# Mutating a nanobody against a beta-galactosidase C-terminal domain

The target was the C-terminal domain of beta-galactosidase from Paenibacillus macerans.

Target sequence: ALDAALPAGVTAQLRTDGEHDYVFVQNFSGQAARVELDGRGYTDAESGEALPGPLLELPVHGIAILKRKAQA

Starting nanobody, numbered sequentially along the chain: QVQLQESGGGVVGPGGSLRLACAFSGRISSLDYMAWFRQTPGEERDFVAAINLRDGETSYGDFVEGRFTITRDNAKNTVNLQMNFLKPEDTADYYCAAYEYDNGRIKYTYWGQGTQVTVSS

Predicted starting complex, target first:
Amino acid sequence: ALDAALPAGVTAQLRTDGEHDYVFVQNFSGQAARVELDGRGYTDAESGEALPGPLLELPVHGIAILKRKAQA
Amino acid sequence: QVQLQESGGGVVGPGGSLRLACAFSGRISSLDYMAWFRQTPGEERDFVAAINLRDGETSYGDFVEGRFTITRDNAKNTVNLQMNFLKPEDTADYYCAAYEYDNGRIKYTYWGQGTQVTVSS
Repeated sequence: ALDAALPAGVTAQLRTDGEHDYVFVQNFSGQAARVELDGRGYTDAESGEALPGPLLELPVHGIAILKRKAQA
Repeated sequence: QVQLQESGGGVVGPGGSLRLACAFSGRISSLDYMAWFRQTPGEERDFVAAINLRDGETSYGDFVEGRFTITRDNAKNTVNLQMNFLKPEDTADYYCAAYEYDNGRIKYTYWGQGTQVTVSS
């Protein structure tokens, strides 16, 4: 998934179909979390919204399903 | 209620420079981020650059490699993208986006109509 260290209580799981990677991020901590993504560009897979940069914010117990192009 | 208009696109040779501008108007006090994306036909949008309107922090896509700079002009309500050392692979439609967040989540996203940048050999 991400090469950067995740905040305590945050997990990330990666799946790929060869064309796109899907990154499942879950905040199990008791507080809001900020997750620094790499600079590949991500979209929210549920809404289709492109993220404005590599920073993902998650509320308490929040989840995000992110989509990015697979690395060649 | 936010309107975005891009300008500054054009045709340049490899190694050239262009300066894109995104004018924003309307109910702009609620905006949290402005960003630039690019897209070629048949491809998905790529993240180019973003600026946090609250604290001025900037970020860039990996392919930028220090060649582009995003800045904000508060007096003119514009966000600019200075693009230097342009390469043929930078050829794309460039889009400005503006973001309003609520409780740490994107609530609204506004898009401009795009401006074409062509880098021809």

Every structure and binding effect described here was predicted by computation rather than measured.

## Round 1: Y33T and T109P

In the binder, Y33 of CDR1 rested against target P52, and T109 of CDR3 hydrogen-bonded to target E49. Adding Y33T and T109P was predicted to make binding far weaker, so the starting sequence remained the working design.

No reliable pose emerged. Threonine lacks a ring to cover a proline, and proline has no hydroxyl to offer a glutamate, so either mutation could have been responsible.

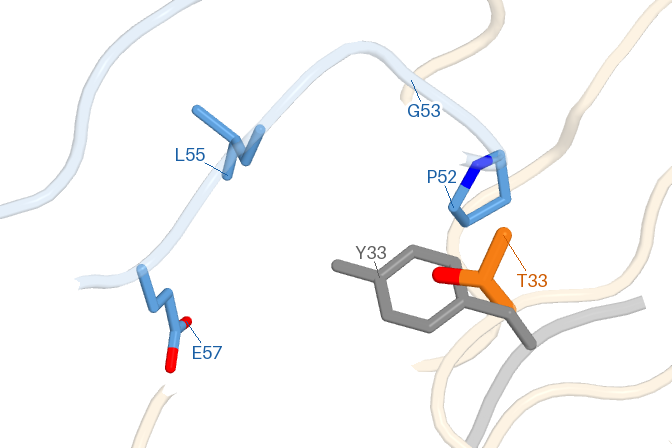
Y33T near target P52, G53, L55 and E57, with the old side chain gray, the new one orange and target residues blue. Each close-up shows one of several predicted models, with close polar atoms joined by dashes; some don't hold up in repeat predictions, and the text doesn't count them.

## Round 2: N52R and Y101M

The binder's N52, in CDR2, had no consistent partner, while its Y101, in CDR3, lay against target P52. As a result of N52R and Y101M, predicted affinity increased, and both mutations entered the working design.

R52 formed a salt bridge with target E57, despite approaching the positive target R34. The binder's own E57 paired with that R34, and its F47 gained contact with target P54. M101 only grazed target P52, and binder A35 lost touch with it. The two new charge pairs plausibly drove the gain, although neither mutation was tested alone.

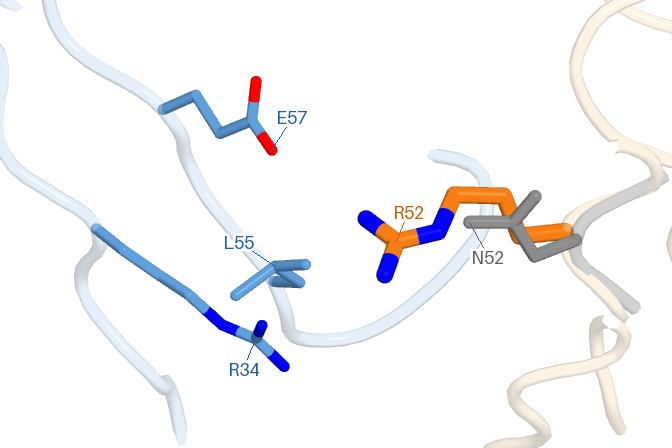
N52R with target R34, L55 and E57.

## Round 3: Y108R

Y108, in the binder's CDR3, made no lasting contact with the target. Y108R, when placed in the working design, left predicted binding about where it was and was not kept.

The arginine found no partner either, though binder I106 picked up a contact with target L51. Position 108 probably lay too far from the target for its charge to matter.

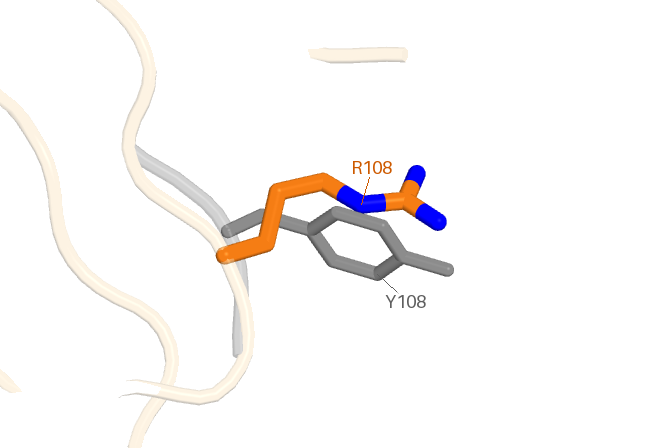
Y108R, with no target residue near enough to draw.

## Round 4: A35S and S59Q

Binder A35, in CDR1, no longer touched the target steadily, and S59, in CDR2, sat against target P54. With A35S and S59Q, the binder was expected to bind more tightly, and both were carried forward.

S35 contacted target P52 and hydrogen-bonded to its backbone. Q59 kept the P54 contact and reached target L55, packing against it and hydrogen-bonding to its backbone. Binder Y99 also gained target L51. Both new side chains apparently supplied polar partners for exposed target backbone, but their contributions could not be separated.

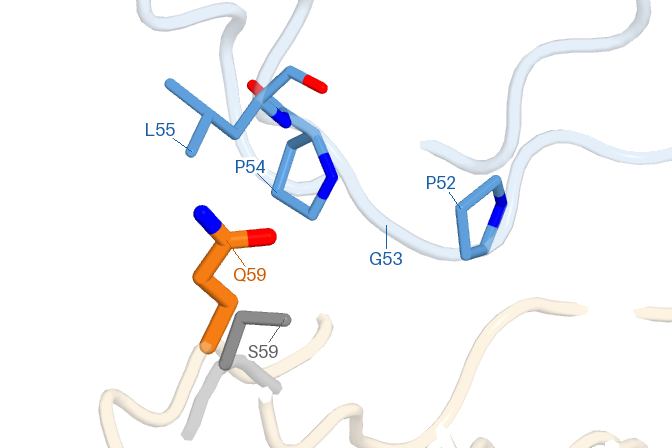
S59Q with target P52, G53, P54 and L55.

## Round 5: T109S

The binder's T109 still formed its hydrogen bond with target E49. Carrying T109S, the modelled complex appeared more stable than that of the working design, and the serine was adopted.

S109 preserved the bond, and binder I106 now also leaned on E49. Removing threonine's methyl group may have let CDR3 settle more comfortably around the glutamate while keeping the useful hydroxyl.

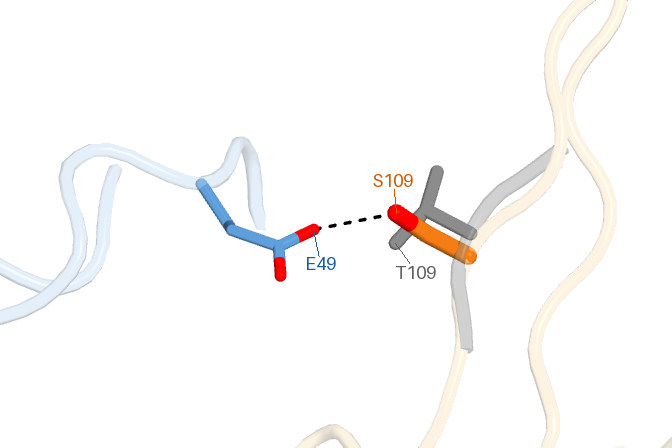
T109S with target E49.

## Round 6: Y33H and Q59M

Binder Y33 covered target P52, while Q59 touched target P54 and L55 and hydrogen-bonded to the L55 backbone. Adding Y33H and Q59M was predicted to make binding weaker, and the pair was dropped.

H33 and M59 retained the packing, but the backbone bond disappeared, as did the contact between binder Y99 and target L51. A new salt bridge from binder E43 to target K69 evidently did not compensate. Methionine's lack of a side-chain hydrogen-bond donor offered one explanation, and histidine's smaller ring another.

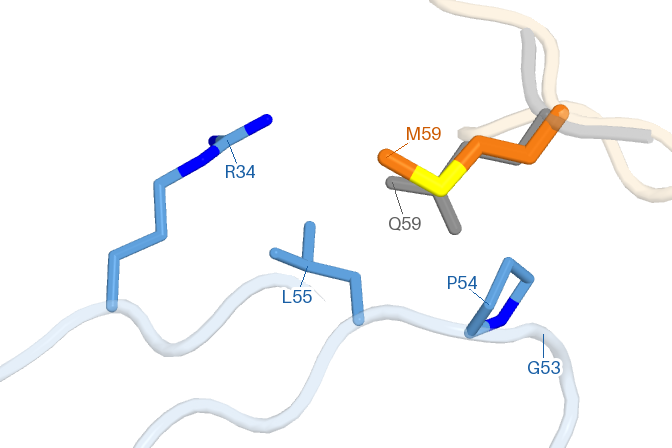
Q59M with target R34, G53, P54 and L55.

## Round 7: Y99I and G104S

In the binder's CDR3, Y99 lay along target A50, L51 and P52 and hydrogen-bonded to the A50 backbone, while G104 just brushed target E57. As a result of Y99I and G104S, predicted affinity decreased sharply, and neither was retained.

The variant could not be placed on the target with confidence. Isoleucine lacks tyrosine's flat ring and hydroxyl, which made position 99 the likelier cause, though replacing a glycine can also strain a loop.

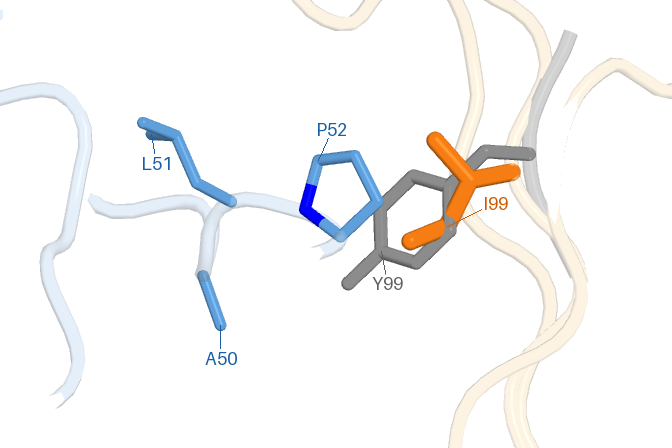
Y99I, overlaid on the earlier design's pose, with target A50, L51 and P52.

## Round 8: S35Y and Y99L

Binder S35 and Y99 both touched target P52, and they hydrogen-bonded to the backbone of target P52 and A50, respectively. S35Y and Y99L, when placed in the working design, shifted predicted binding very unfavorably and were discarded.

No trustworthy pose was found. Moving the tyrosine from one position to the other probably crowded a site suited to serine while removing the side chain that spanned target A50 to P52.

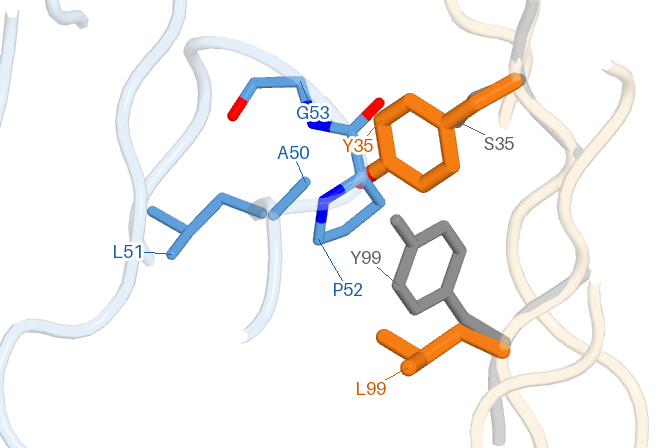
Y99L and S35Y, superimposed on the earlier design's pose, with target A50, L51, P52 and G53.

## Round 9: Y33F and S35N

Y33 and S35 of the binder's CDR1 both met target P52, with S35 also bonding to its backbone. With Y33F and S35N, the binder was expected to bind far less tightly, so the working design stood.

F33 and N35 reproduced those contacts, and the losses came elsewhere. Both salt bridges from round 2 vanished, along with the contact between binder Y99 and target L51. The missing hydroxyl or the larger asparagine may have nudged the binder out of alignment, but the local contacts did not explain so large a drop.

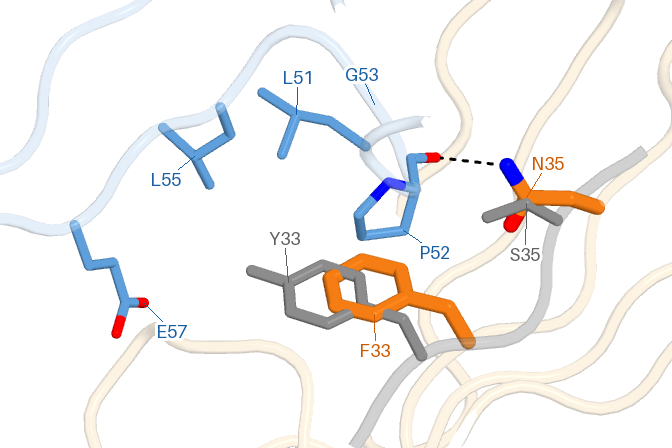
S35N and Y33F with target L51, P52, G53, L55 and E57.

## Round 10: Q59E and R105M

Binder Q59 held target P54 and L55, including the L55 backbone, and R105 in CDR3 by now formed salt bridges with target D44 and E46. Carrying Q59E and R105M, the modelled complex appeared much less stable than that of the working design, and the mutations were set aside.

There was no dependable pose to inspect. Glutamate cannot donate a hydrogen bond as glutamine does, and methionine cannot form salt bridges. Both changes also made the binder more negative, which probably suited this acidic surface poorly.

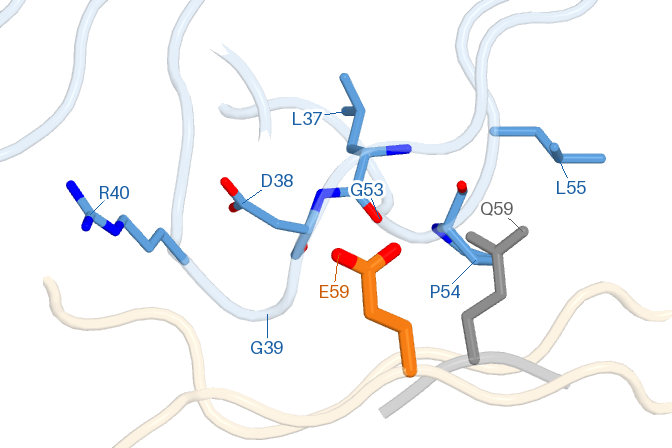
Q59E with target D38, G39, R40, P54 and L55.

## Round 11: S35K and S109K

Two binder serines supplied hydrogen bonds, S35 to the backbone of target P52 and S109 to target E49. Adding S35K and S109K was predicted to make binding much weaker, and both serines stayed.

The prediction settled on no convincing pose. Although lysine could in principle pair with E49, its long chain may not have fitted where a short hydroxyl had served. At position 35, it also risked burying a charge against proline.

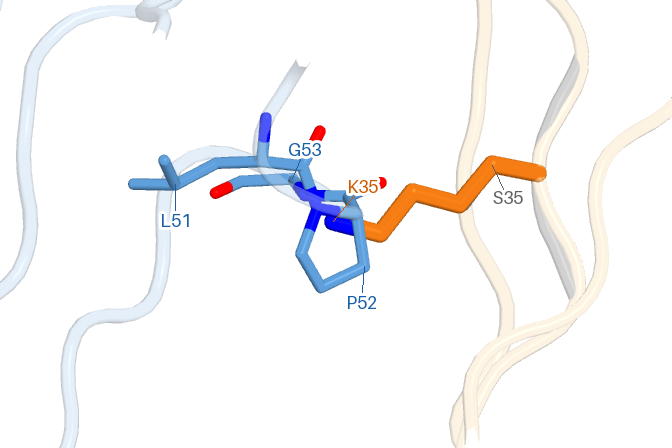
S35K, laid over the earlier design's pose, with target L51, P52 and G53.

## Round 12: S35W and Y99I

Binder S35 bonded to the target backbone at P52, next to the A50 to P52 stretch covered by binder Y99. As a result of S35W and Y99I, predicted affinity fell steeply, and the variant was rejected.

Its placement was again uncertain. Tryptophan probably overfilled position 35, while isoleucine could not replace the tyrosine's hydrogen bond. Either change might have sufficed.

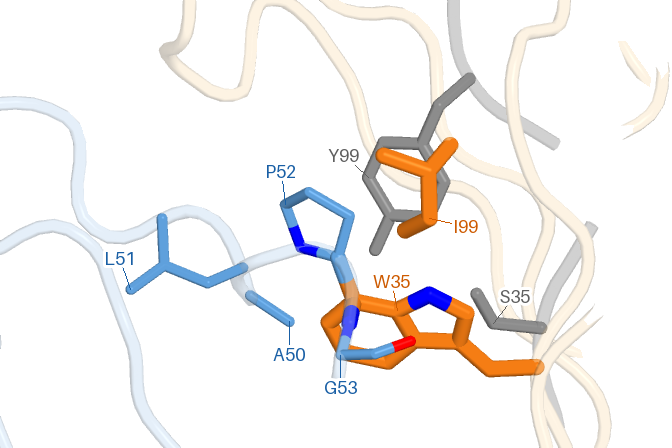
S35W and Y99I with target A50, L51, P52 and G53.

## Round 13: R52L and G104N

The binder's R52 paired with target E57 near target R34, and its G104 only skimmed the same glutamate. R52L and G104N, when placed in the working design, shifted predicted binding unfavorably and were not carried forward.

L52 lost the salt bridge and scarcely reached target L55. N104 packed against target E57, but binder Y99, M101 and N103 lost their contacts with target L51, P52 and P59, respectively. Relieving the repulsion from R34 apparently did not make up for the lost charge pair, the disturbed CDR3, or both.

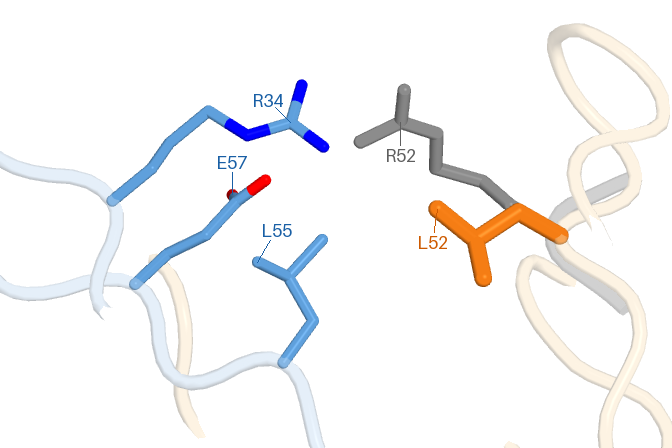
R52L with target R34, L55 and E57.

## Round 14: Y99T

Binder Y99 combined packing across target A50, L51 and P52 with a hydrogen bond to the A50 backbone. With Y99T, the binder was expected to bind far less tightly, and the tyrosine was kept.

No credible pose remained. This lone mutation showed that changing position 99 was enough to undo the modelled interface. Threonine has a hydroxyl, but presumably lacked the reach and broad surface needed here.

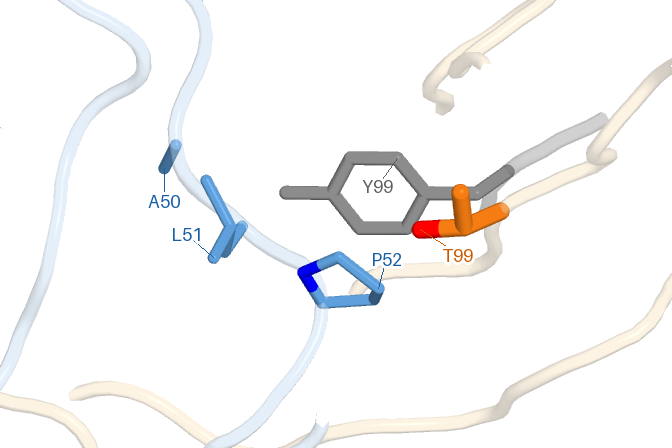
Y99T with target A50, L51 and P52.

## Round 15: Q59S and Y99W

Binder Q59 and Y99 gripped opposite ends of one target segment, bonding to its backbone at L55 and A50. Carrying Q59S and Y99W, the modelled complex appeared far less stable than that of the working design, which went unchanged.

The variant had no well-defined pose. Serine had been tolerated at position 59 before round 4, so suspicion fell mainly on tryptophan. Though aromatic, it is wider than tyrosine and positions its hydrogen-bond donor differently.

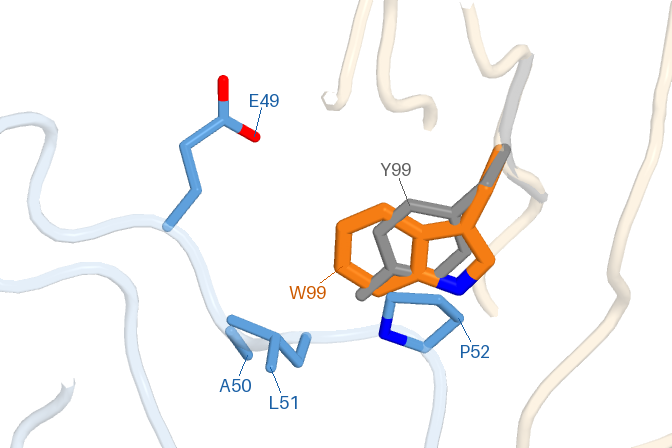
Y99W, mapped onto the earlier design's pose, with target E49, A50, L51 and P52.

## Round 16: A50Y

The binder's own A50, in CDR2, made only glancing contact with target P52 and G53. Adding A50Y was predicted to make binding far weaker, and the alanine remained.

Y50 packed along target P52, G53, P54 and L55. However, binder R105 lost its salt bridge to target E46, and binder E57 came close to the likewise negative target E36. The ring may have acted as a wedge, gaining local contact while misaligning charges elsewhere.

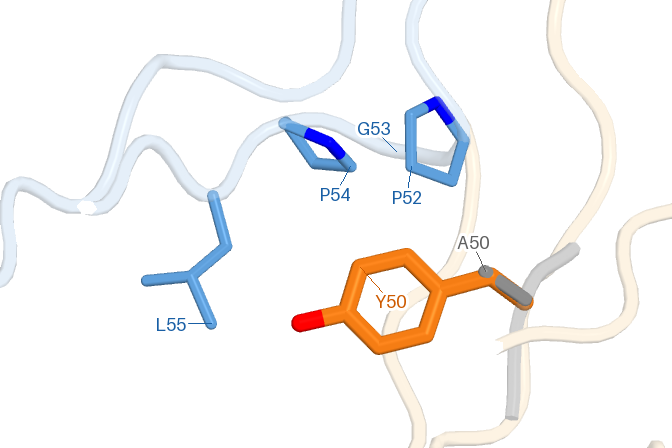
A50Y with target P52, G53, P54 and L55.

## Round 17: I106V

I106, in the binder's CDR3, rested on target E49 and P52. As a result of I106V, predicted affinity increased, and the valine joined the working design.

V106 touched only E49. Binder F47 gained contact with target P52 and binder Q59 with target G53, while binder E44 lost contact with target K69. The shorter side chain may have let the central target loop sit more snugly against the nanobody.

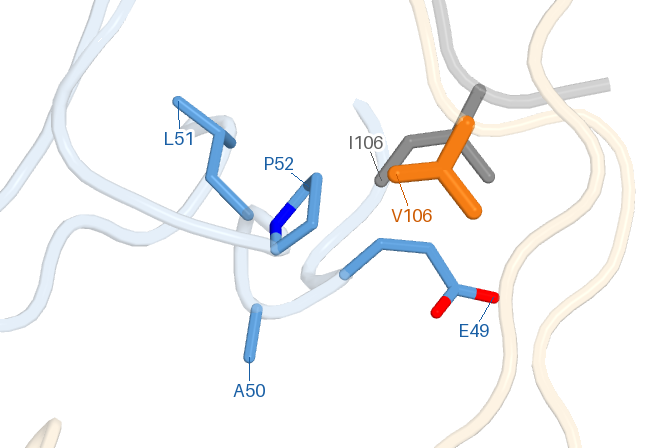
I106V with target E49, A50, L51 and P52.

## The final design

The best design carried A35S, N52R, S59Q, Y101M, I106V and T109S. It had a confidently modelled interface and was predicted to bind far better than the starting nanobody.

Final sequence: QVQLQESGGGVVGPGGSLRLACAFSGRISSLDYMSWFRQTPGEERDFVAAIRLRDGETQYGDFVEGRFTITRDNAKNTVNLQMNFLKPEDTADYYCAAYEMDNGRVKYSYWGQGTQVTVSS

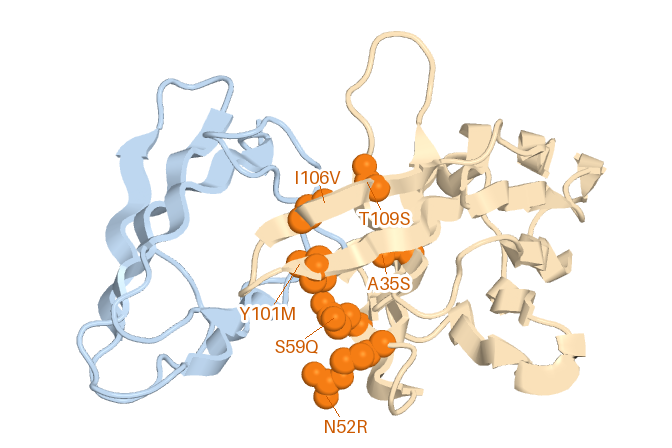
The whole final complex, with the target pale blue, the binder pale orange and side chains differing from the start as orange spheres.

## What the target wanted from a binder

The predictions favored a close fit around target E49 to L55, centered on P52. Binder Y33, F47 and M101 packed around that proline, while framework F37 and W111 met target A50. Tyrosine at binder position 99 appeared especially important, as every variant replacing it lost a reliable pose.

They also favored polar side chains of the right length. Binder S35 and Q59 bonded to the target backbone, and S109 to target E49. Around this core, complementary charges paired binder R52 with target E57, binder E57 with target R34, and binder R105 with target D44 and E46. Framework E44 and D62 added hydrogen bonds to target H20 and G39.

The predictions argued against bulk at binder position 50 and, less directly, against replacing Y33, enlarging S35 or removing the arginines, changes tested only alongside others. At positions 106 and 109, they favored side chains one carbon smaller than the originals, suggesting that this target rewarded a precise fit more than added surface.